# Side-chain chemistry at a minibinder interface with 6-carboxy-5,6,7,8-tetrahydropterin synthase

A binder at this site must cover nonpolar side chains while accommodating the acids, histidines and exposed backbone among them. The target is 6-carboxy-5,6,7,8-tetrahydropterin synthase from the PVC group, and the binder is a 74-residue helical minibinder. All structures and binding effects described here are computed rather than measured.

Target sequence: MKISKEFDWEMAHRLLDHESGCRNMHGHSYRMELEIEGEPDESGMIVDFDQVSKILRPLIAELDHSFLCDERDAVLIAFLREQDMKHKVVPFRTTVENLCTYFAGHLQTALAPISNVQGFSMRIYETARNSAVVDVKLREE

Starting binder: NRAERRLRRLLRRLRSLDYGDDQEDEANQLFKAFFELFMEYREENGDDDEDLRELFRAFFEQFMDFLERRRRRR

The two are predicted to dock like this:
């Protein structure tokens, strides 16, 4: 059986490239689609939707209306600190693939103790047409 | 100053965008232009100008607001 939940936020970033370093500031309305697979427990739930929110909303709040910075982008980070702008520094290129892996890793850790949860699928859209998906299995068989 | 007037023009253009399907790309082009012009100005003149700091914050707030309202409208 599967349950689903969605989340949204707005965020700016840029990607370092091979030739120029710091290029092209841009932003997106990100949308996360989450499907959790498992069997309902004695309460009739796979997992409480509020518990899922408690895991993910604090992470989203760090990113919402904010800049996501690759730690190697020293120019952007110094600028944002000087301007006193909300930002988060991460140890990876800020691709939608890496962002999806980041969120999926946190959710995997939080859901692992819940024995009736079998796994989940997390999709993050950076535009209406462009997305990344990570599928996580928490249990064998 | 001329750079400040150009930055304010970009902000006015951002505020004039409607929420049509292709407006996110235009908003991002304005953001790119604003950021580039702002960084050039800072390199030439220093960064002690509080009015310019507030202008950057206003642009970013408007840009985030545009994206959010466009999302909610759809």
């Amino acid at each position: 059986m599967k349950i689903s939940k969605e989340f949204d936020w707005e965020m700016a970033h840029r990607l370092l490239d091979h030739e120029s370093g710091c290029r092209n500031m841009h932003g997106h309305s990100y949308r996360m689609e989450l499907e959790i697979e498992g069997e309902p427990d004695e309460s009739g739930m796979i997992v409480d939707f509020d518990q899922v929110s408690k895991i993910l909303r604090p992470l989203i709040a760090e990113l919402d209306h904010s800049f996501l910075c690759d730690e190697r982008d020293a120019v952007l980070i110094a600028f944002l600190r000087e301007q006193d702008m909300k930002h988060k520094v991460v140890p990876f290129r800020t691709t939608v693939e890496n962002l999806c892996t980041y969120f999926a890793g946190h959710l995997q850790t939080a859901l692992a103790p819940i024995s009736n949860v079998q796994g989940f699928s997390m999709r993050i859209y950076e535009t209406a047409r462009n997305s990344a998906v990570v599928d996580v299995k928490l249990r064998e068989e | 100053n001329r750079a400040e007037r150009r930055l304010r023009r970009l902000l006015r253009r951002l505020r004039s965008l409607d929420y049509g399907d292709d407006q996110e790309d235009e908003a991002n082009q304005l953001f790119k232009a604003f950021f580039e012009l702002f960084m050039e100005y800072r390199e030439e003149n220093g960064d002690d100008d509080e009015d310019l700091r507030e202008l950057f914050r206003a642009f970013f707030e408007q840009f985030m607001d545009f994206l959010e309202r466009r999302r909610r409208r759809r």

Binder helix 2 runs from target H26 and M25 to the helix bearing target F79. Binder helix 3 crosses target M85, F67 and H65 to reach the acidic strand residues D8 and E10. Each candidate is made from, and compared with, the best design so far. Mutations always refer to the binder.

## Helix 3 near target H65

Note on M64F+E68R: predicted binding goes down. Binder M64 lies against target E10, M11 and H65, and phenylalanine extends this to A12 and S66, while binder F60 loses target H65 and S66. Arginine removes the like-charge pairing with target E10 but gives up a hydrogen bond to target H65. Either mutation could be responsible.

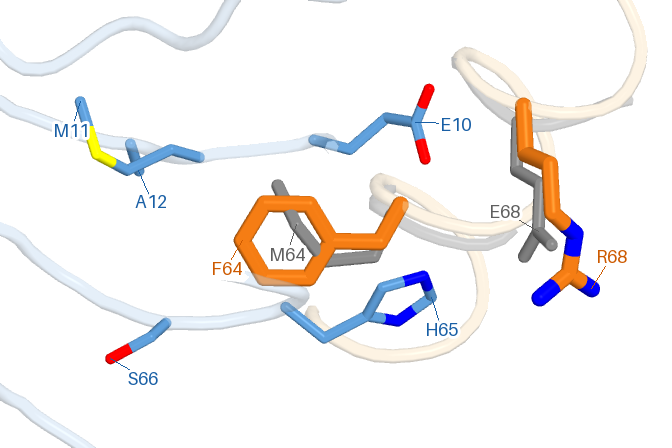
M64F+E68R near target E10, H65 and S66, with old side chains gray, new ones orange and target residues blue. Dashes in these pictures mark polar contacts in a single prediction; the discussion ignores those that don't recur across predictions.

With F60Y in place, the binder is predicted to underperform the starting design. Binder F60 touches target A12, H65, S66, F67 and M85. Tyrosine keeps the last two and hydrogen-bonds to the backbone of H65 and S66, but loses its packing against the first three. The new bonds may not repay the cost of shedding water from the hydroxyl.

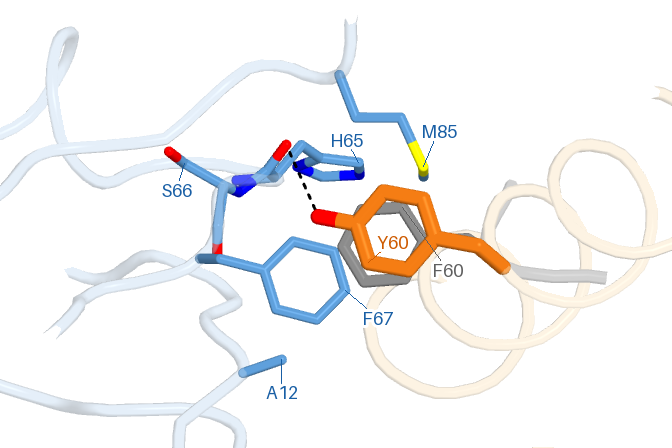
F60Y beside target A12, H65, S66, F67 and M85.

Should M64L+L67S be adopted, the target is expected to be held far more weakly. The model cannot place this binder reliably, so there are no new contacts to interpret. The original binder L67 rests against target E10, G27 and H28, and a small polar serine plausibly leaves that surface uncovered, although M64L may also contribute.

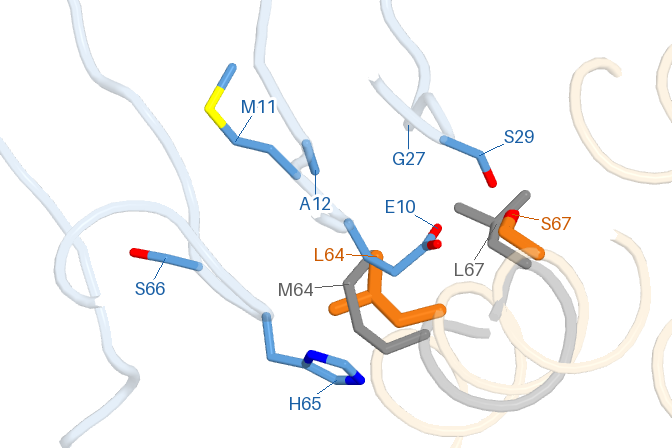
M64L+L67S with target E10, M11, G27, S29 and H65.

## Helix 2 and the aromatic center

Note on K32E: predicted binding goes up. Lysine only leans against target N24, whereas glutamate keeps that contact and adds a hydrogen bond. A carboxylate is a good acceptor for an asparagine amide, which may explain the gain. Binder F38 also picks up target Q83. K32E is carried forward.

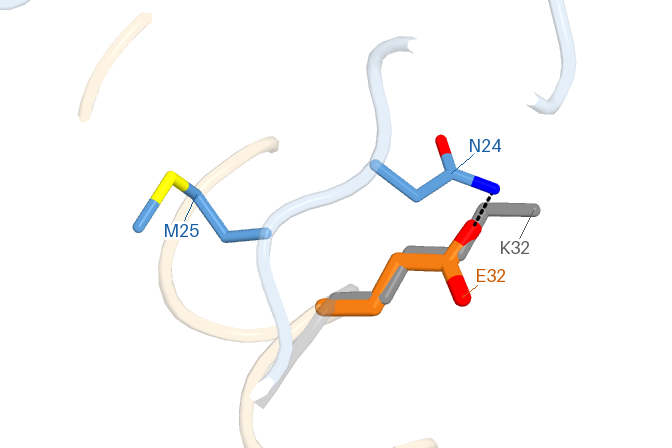
K32E beside target N24 and M25.

With F60Y+E68R in place, the binder is predicted to fall short of the best design so far. Tyrosine again trades packing for backbone hydrogen bonds at target H65 and S66. This time binder R68 forms a salt bridge with target E10 and keeps the hydrogen bond to H65, yet this charge pairing is not enough to make the combination favorable.

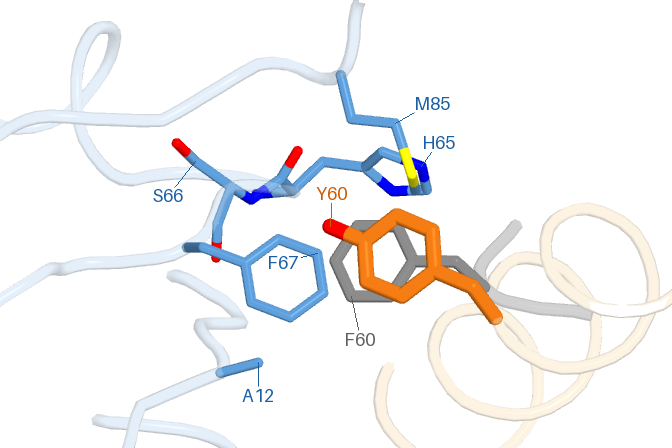
F60Y among target A12, H65, S66, F67 and M85.

Should F31L+F56V be adopted, the modelled hold on the target weakens. Leucine at binder position 31 keeps target M25 and H26 but no longer reaches A12 or F67. Valine at position 56 keeps target M85 and loses F67 and F79. Both smaller side chains withdraw from target F67, suggesting an underfilled hydrophobic center.

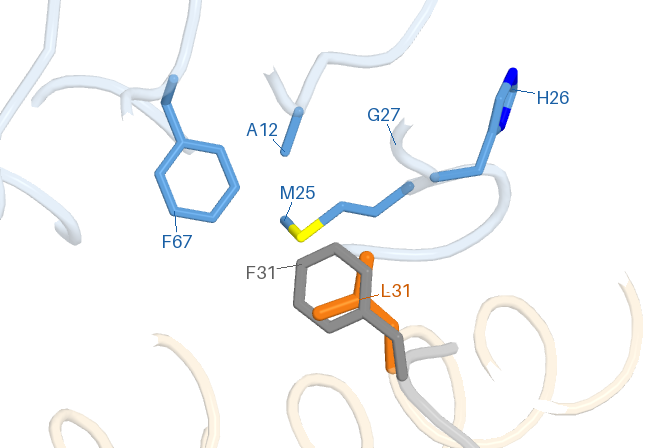
F31L with target A12, M25, H26 and F67.

Note on F60Y, now alone on the K32E design: predicted binding drops. The hydroxyl finds the same backbone groups of target H65 and S66, and the ring again loses A12. Binder M64 moves into contact with target A12, evidently without compensating.

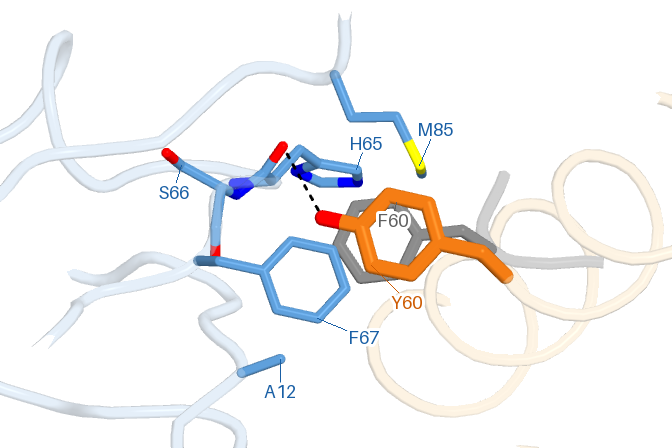
F60Y next to target A12, H65, S66 and F67.

With F31L in place, the binder appears in the model to trail the best design so far. Leucine again misses target A12 and F67, although binder M64 and F35, respectively, pick them up. Shrinking position 31 is therefore unfavorable by itself, probably because it takes a full ring to span this surface.

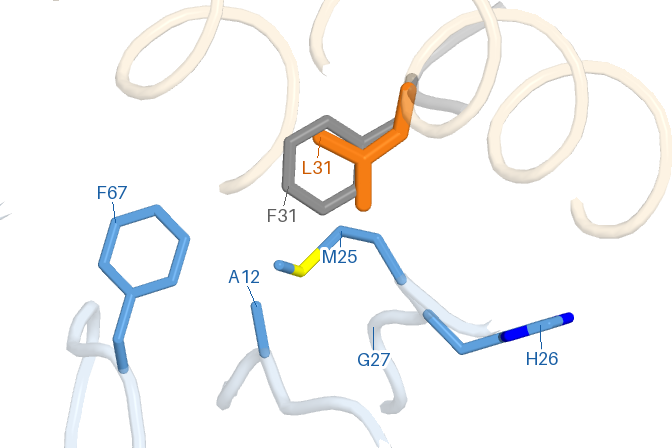
F31L facing target A12, M25, H26 and F67.

## Helix 3 and the C-terminal tail

Should F60Y+M64F be adopted, the target is predicted to be held about equally tightly. Binder Y60 now hydrogen-bonds to the backbone of target F67 and K86, while binder F64 covers target A12, H65 and S66, which F60 previously touched. The rings appear to divide the surface differently, offsetting the cost of tyrosine. The pair is not retained.

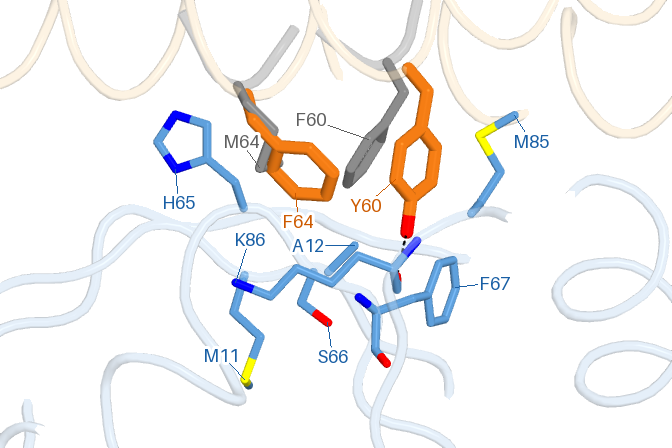
F60Y+M64F with target A12, H65, S66, F67 and K86.

Note on M64F alone: computed binding goes down. Phenylalanine keeps the contacts of methionine and adds target A12, S66 and F67. However, binder F60 loses target A12 and H65, and binder F56 loses target F67. The larger ring seems to compete with its neighbors for surface they already cover.

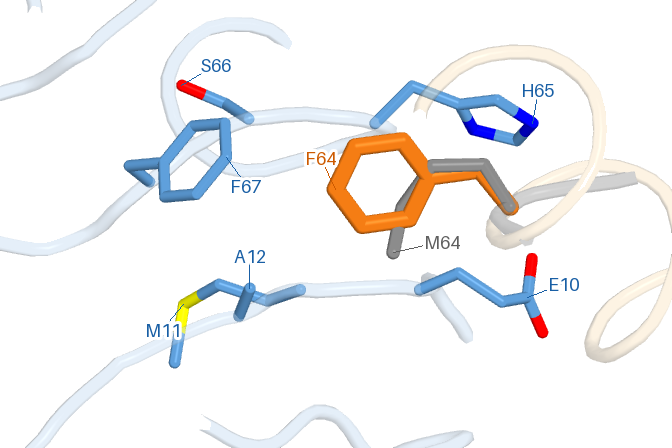
M64F among target E10, M11, A12, H65, S66 and F67.

With R74K in place, the binder is predicted to roughly match the best design so far. The terminal arginine only grazes target A128, and lysine makes no lasting contact. Swapping one positive charge for another at the fringe changes little, and R74 stays.

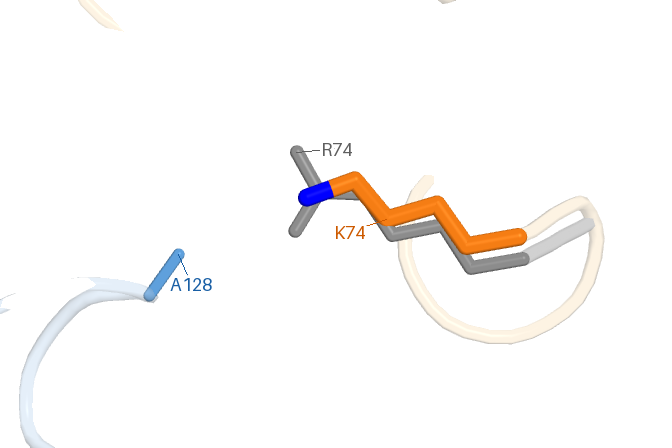
R74K near target A128.

Should R53Q+E68P be adopted, a far weaker hold on the target is expected. Binder Q53 gains a hydrogen bond to the backbone of target Q83, which arginine only brushed. Proline loses the bond to target H65, and neighboring binder L67 loses its backbone bond to target S29. Proline lacks an amide hydrogen and may distort helix 3, making it the likelier cause, though it is not tested alone.

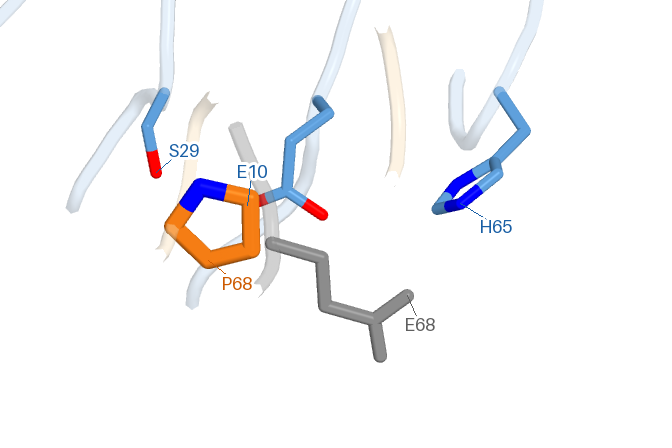
E68P with target E10, S29 and H65.

## The two ends of helix 2

Note on N28K: predicted binding falls sharply. Binder N28 sits against target H26 and hydrogen-bonds to the backbone of target G27. Lysine loses both interactions and bonds to target H28 instead. A short, neutral amide seems to suit this close approach much better than a long, charged chain.

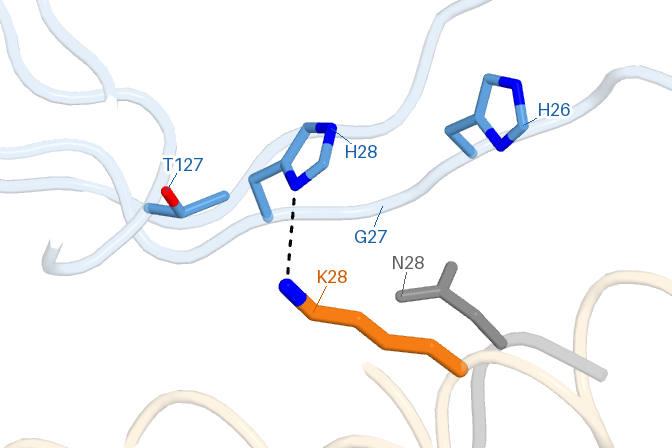
N28K beside target H26, G27 and H28.

With F38M+D48V in place, the binder is predicted to outbind the best design so far. Methionine keeps target F79 but releases Q83. Valine, in the binder loop after helix 2, removes a negative charge near target E82 and settles against Q83. Binder R53 and F56 also engage target Q83, the former through a hydrogen bond. Reduced repulsion and better enclosure of Q83 could both contribute, and the two mutations cannot be separated. Both are carried forward alongside K32E.

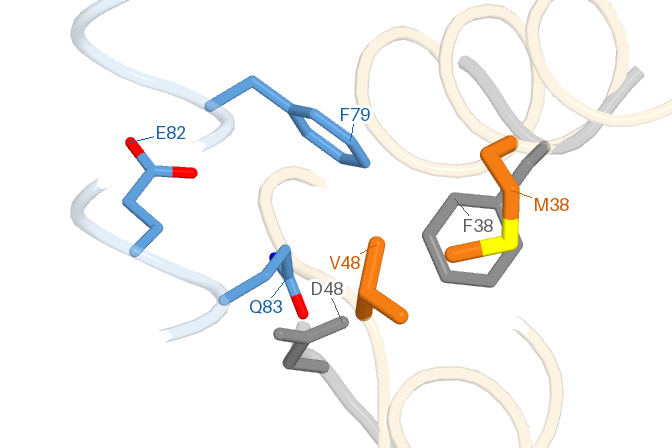
F38M+D48V with target F79, E82 and Q83.

## Helix 3 near target A12 and S66

Should M64F be adopted on this updated design, the target is expected to be held more weakly. The ring again adds target A12 and S66, while binder F56 loses target F67 and binder E32 loses its hydrogen bond to target N24. Extra local contact seems to come at the expense of fit elsewhere.

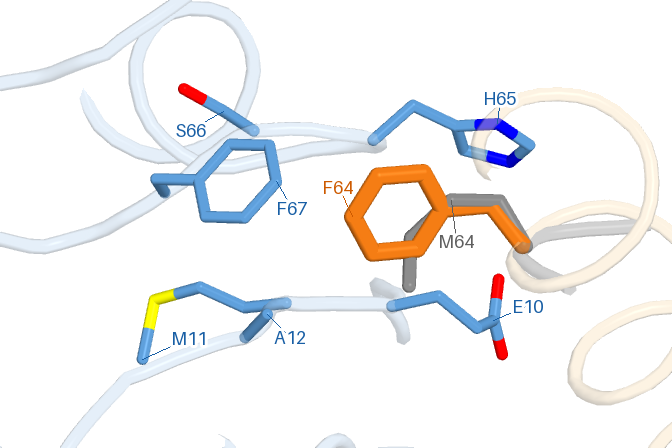
M64F near target E10, A12, H65 and S66.

Note on M64Y: predicted binding drops steeply. Tyrosine hydrogen-bonds to the backbone of target A12 and S66, but binder F60 loses target A12, and the same F56 and E32 interactions disappear as with phenylalanine. The hydroxyl probably adds both crowding and a desolvation cost.

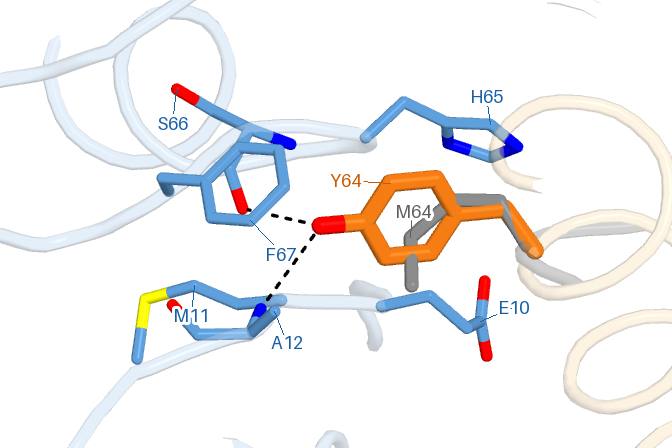
M64Y among target M11, A12, H65 and S66.

With F60Y+M64F in place, the binder again appears to equal the best design so far in predicted binding. Binder Y60 turns to the backbone of target F67 and K86, and binder F64 covers target A12 and S66. Each mutation is unfavorable alone, so the tie suggests that the two positions are coupled. Neither is kept.

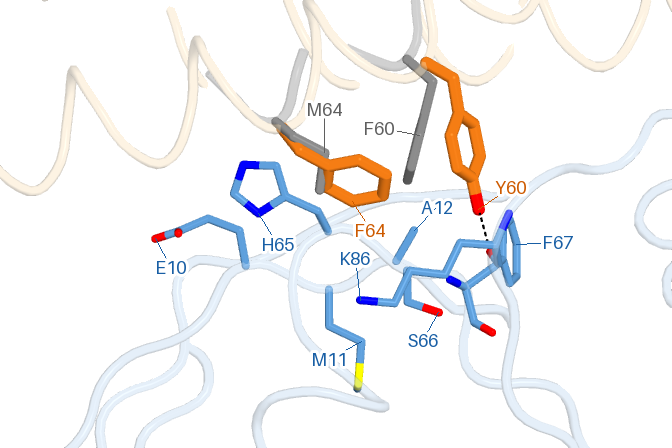
F60Y+M64F beside target A12, S66, F67 and K86.

## The edges of the interface

Should M39F+E68R be adopted, the predicted grip on the target loosens. Binder F39 adds target C22 and V75 to the existing F79 contact, and binder R68 forms salt bridges with target E10 and D64. Meanwhile, binder E32 loses target N24, and binder L67 loses its backbone bond to target S29. These losses may outweigh the gains, but cannot be assigned to either mutation.

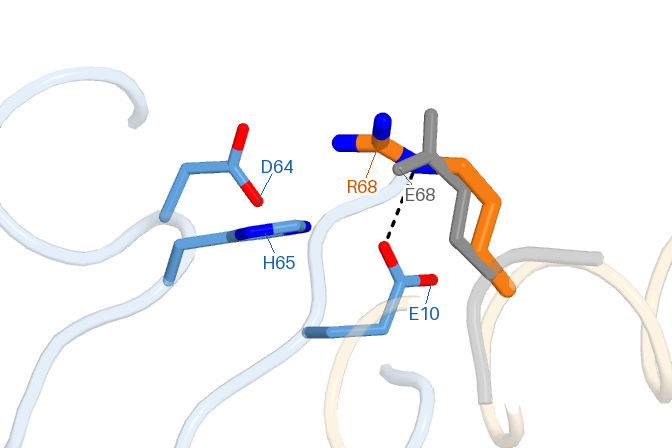
E68R with target E10, D64 and H65.

Note on Y41E: predicted binding stays about the same. Neither tyrosine nor glutamate at this helix 2 position makes a persistent contact with the target, consistent with the lack of effect. Y41 stays.

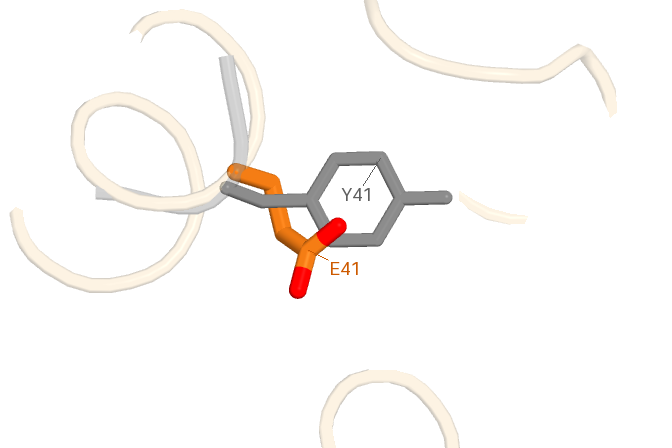
Y41E, with no target residue close enough to be drawn.

## The complete interface

The best design overall carries K32E+F38M+D48V. It is predicted to bind far better than the start, with a confidently modelled interface.

Final binder: NRAERRLRRLLRRLRSLDYGDDQEDEANQLFEAFFELMMEYREENGDVDEDLRELFRAFFEQFMDFLERRRRRR

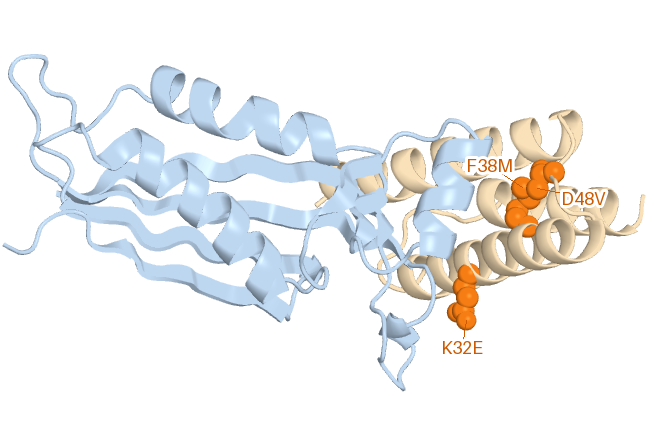
The final complex, with the target pale blue, the binder pale orange and side chains that differ from the start as orange spheres.

The predictions favor a hydrophobic center in which binder F31, F35, F56 and F60 cover target A12, M25, F67, F79 and M85. Position 31 prefers phenylalanine to leucine, and position 60 prefers it to tyrosine. Flexible methionine suits position 64, where an aromatic ring at best breaks even, and only alongside F60Y. Binder L67 is best left covering target G27 and H28, though it is never changed alone.

Around this center, the predictions favor a short amide at binder position 28 for the target G27 backbone, an acceptor such as glutamate at 32 for target N24, and methionine at 38 together with valine at 48 near target F79, E82 and Q83. Binder R42 and R71 provide untested salt bridges to target E82 and to D8 and E10, respectively. Positions 41 and 74 tolerate the changes tried.

The predictions argue against lysine at binder position 28, smaller side chains in the aromatic center and, less directly, proline within helix 3. Every candidate containing E68R also fares worse, even when new salt bridges form, although each includes a second mutation. Added contacts at this site appear useful only when the existing fit survives.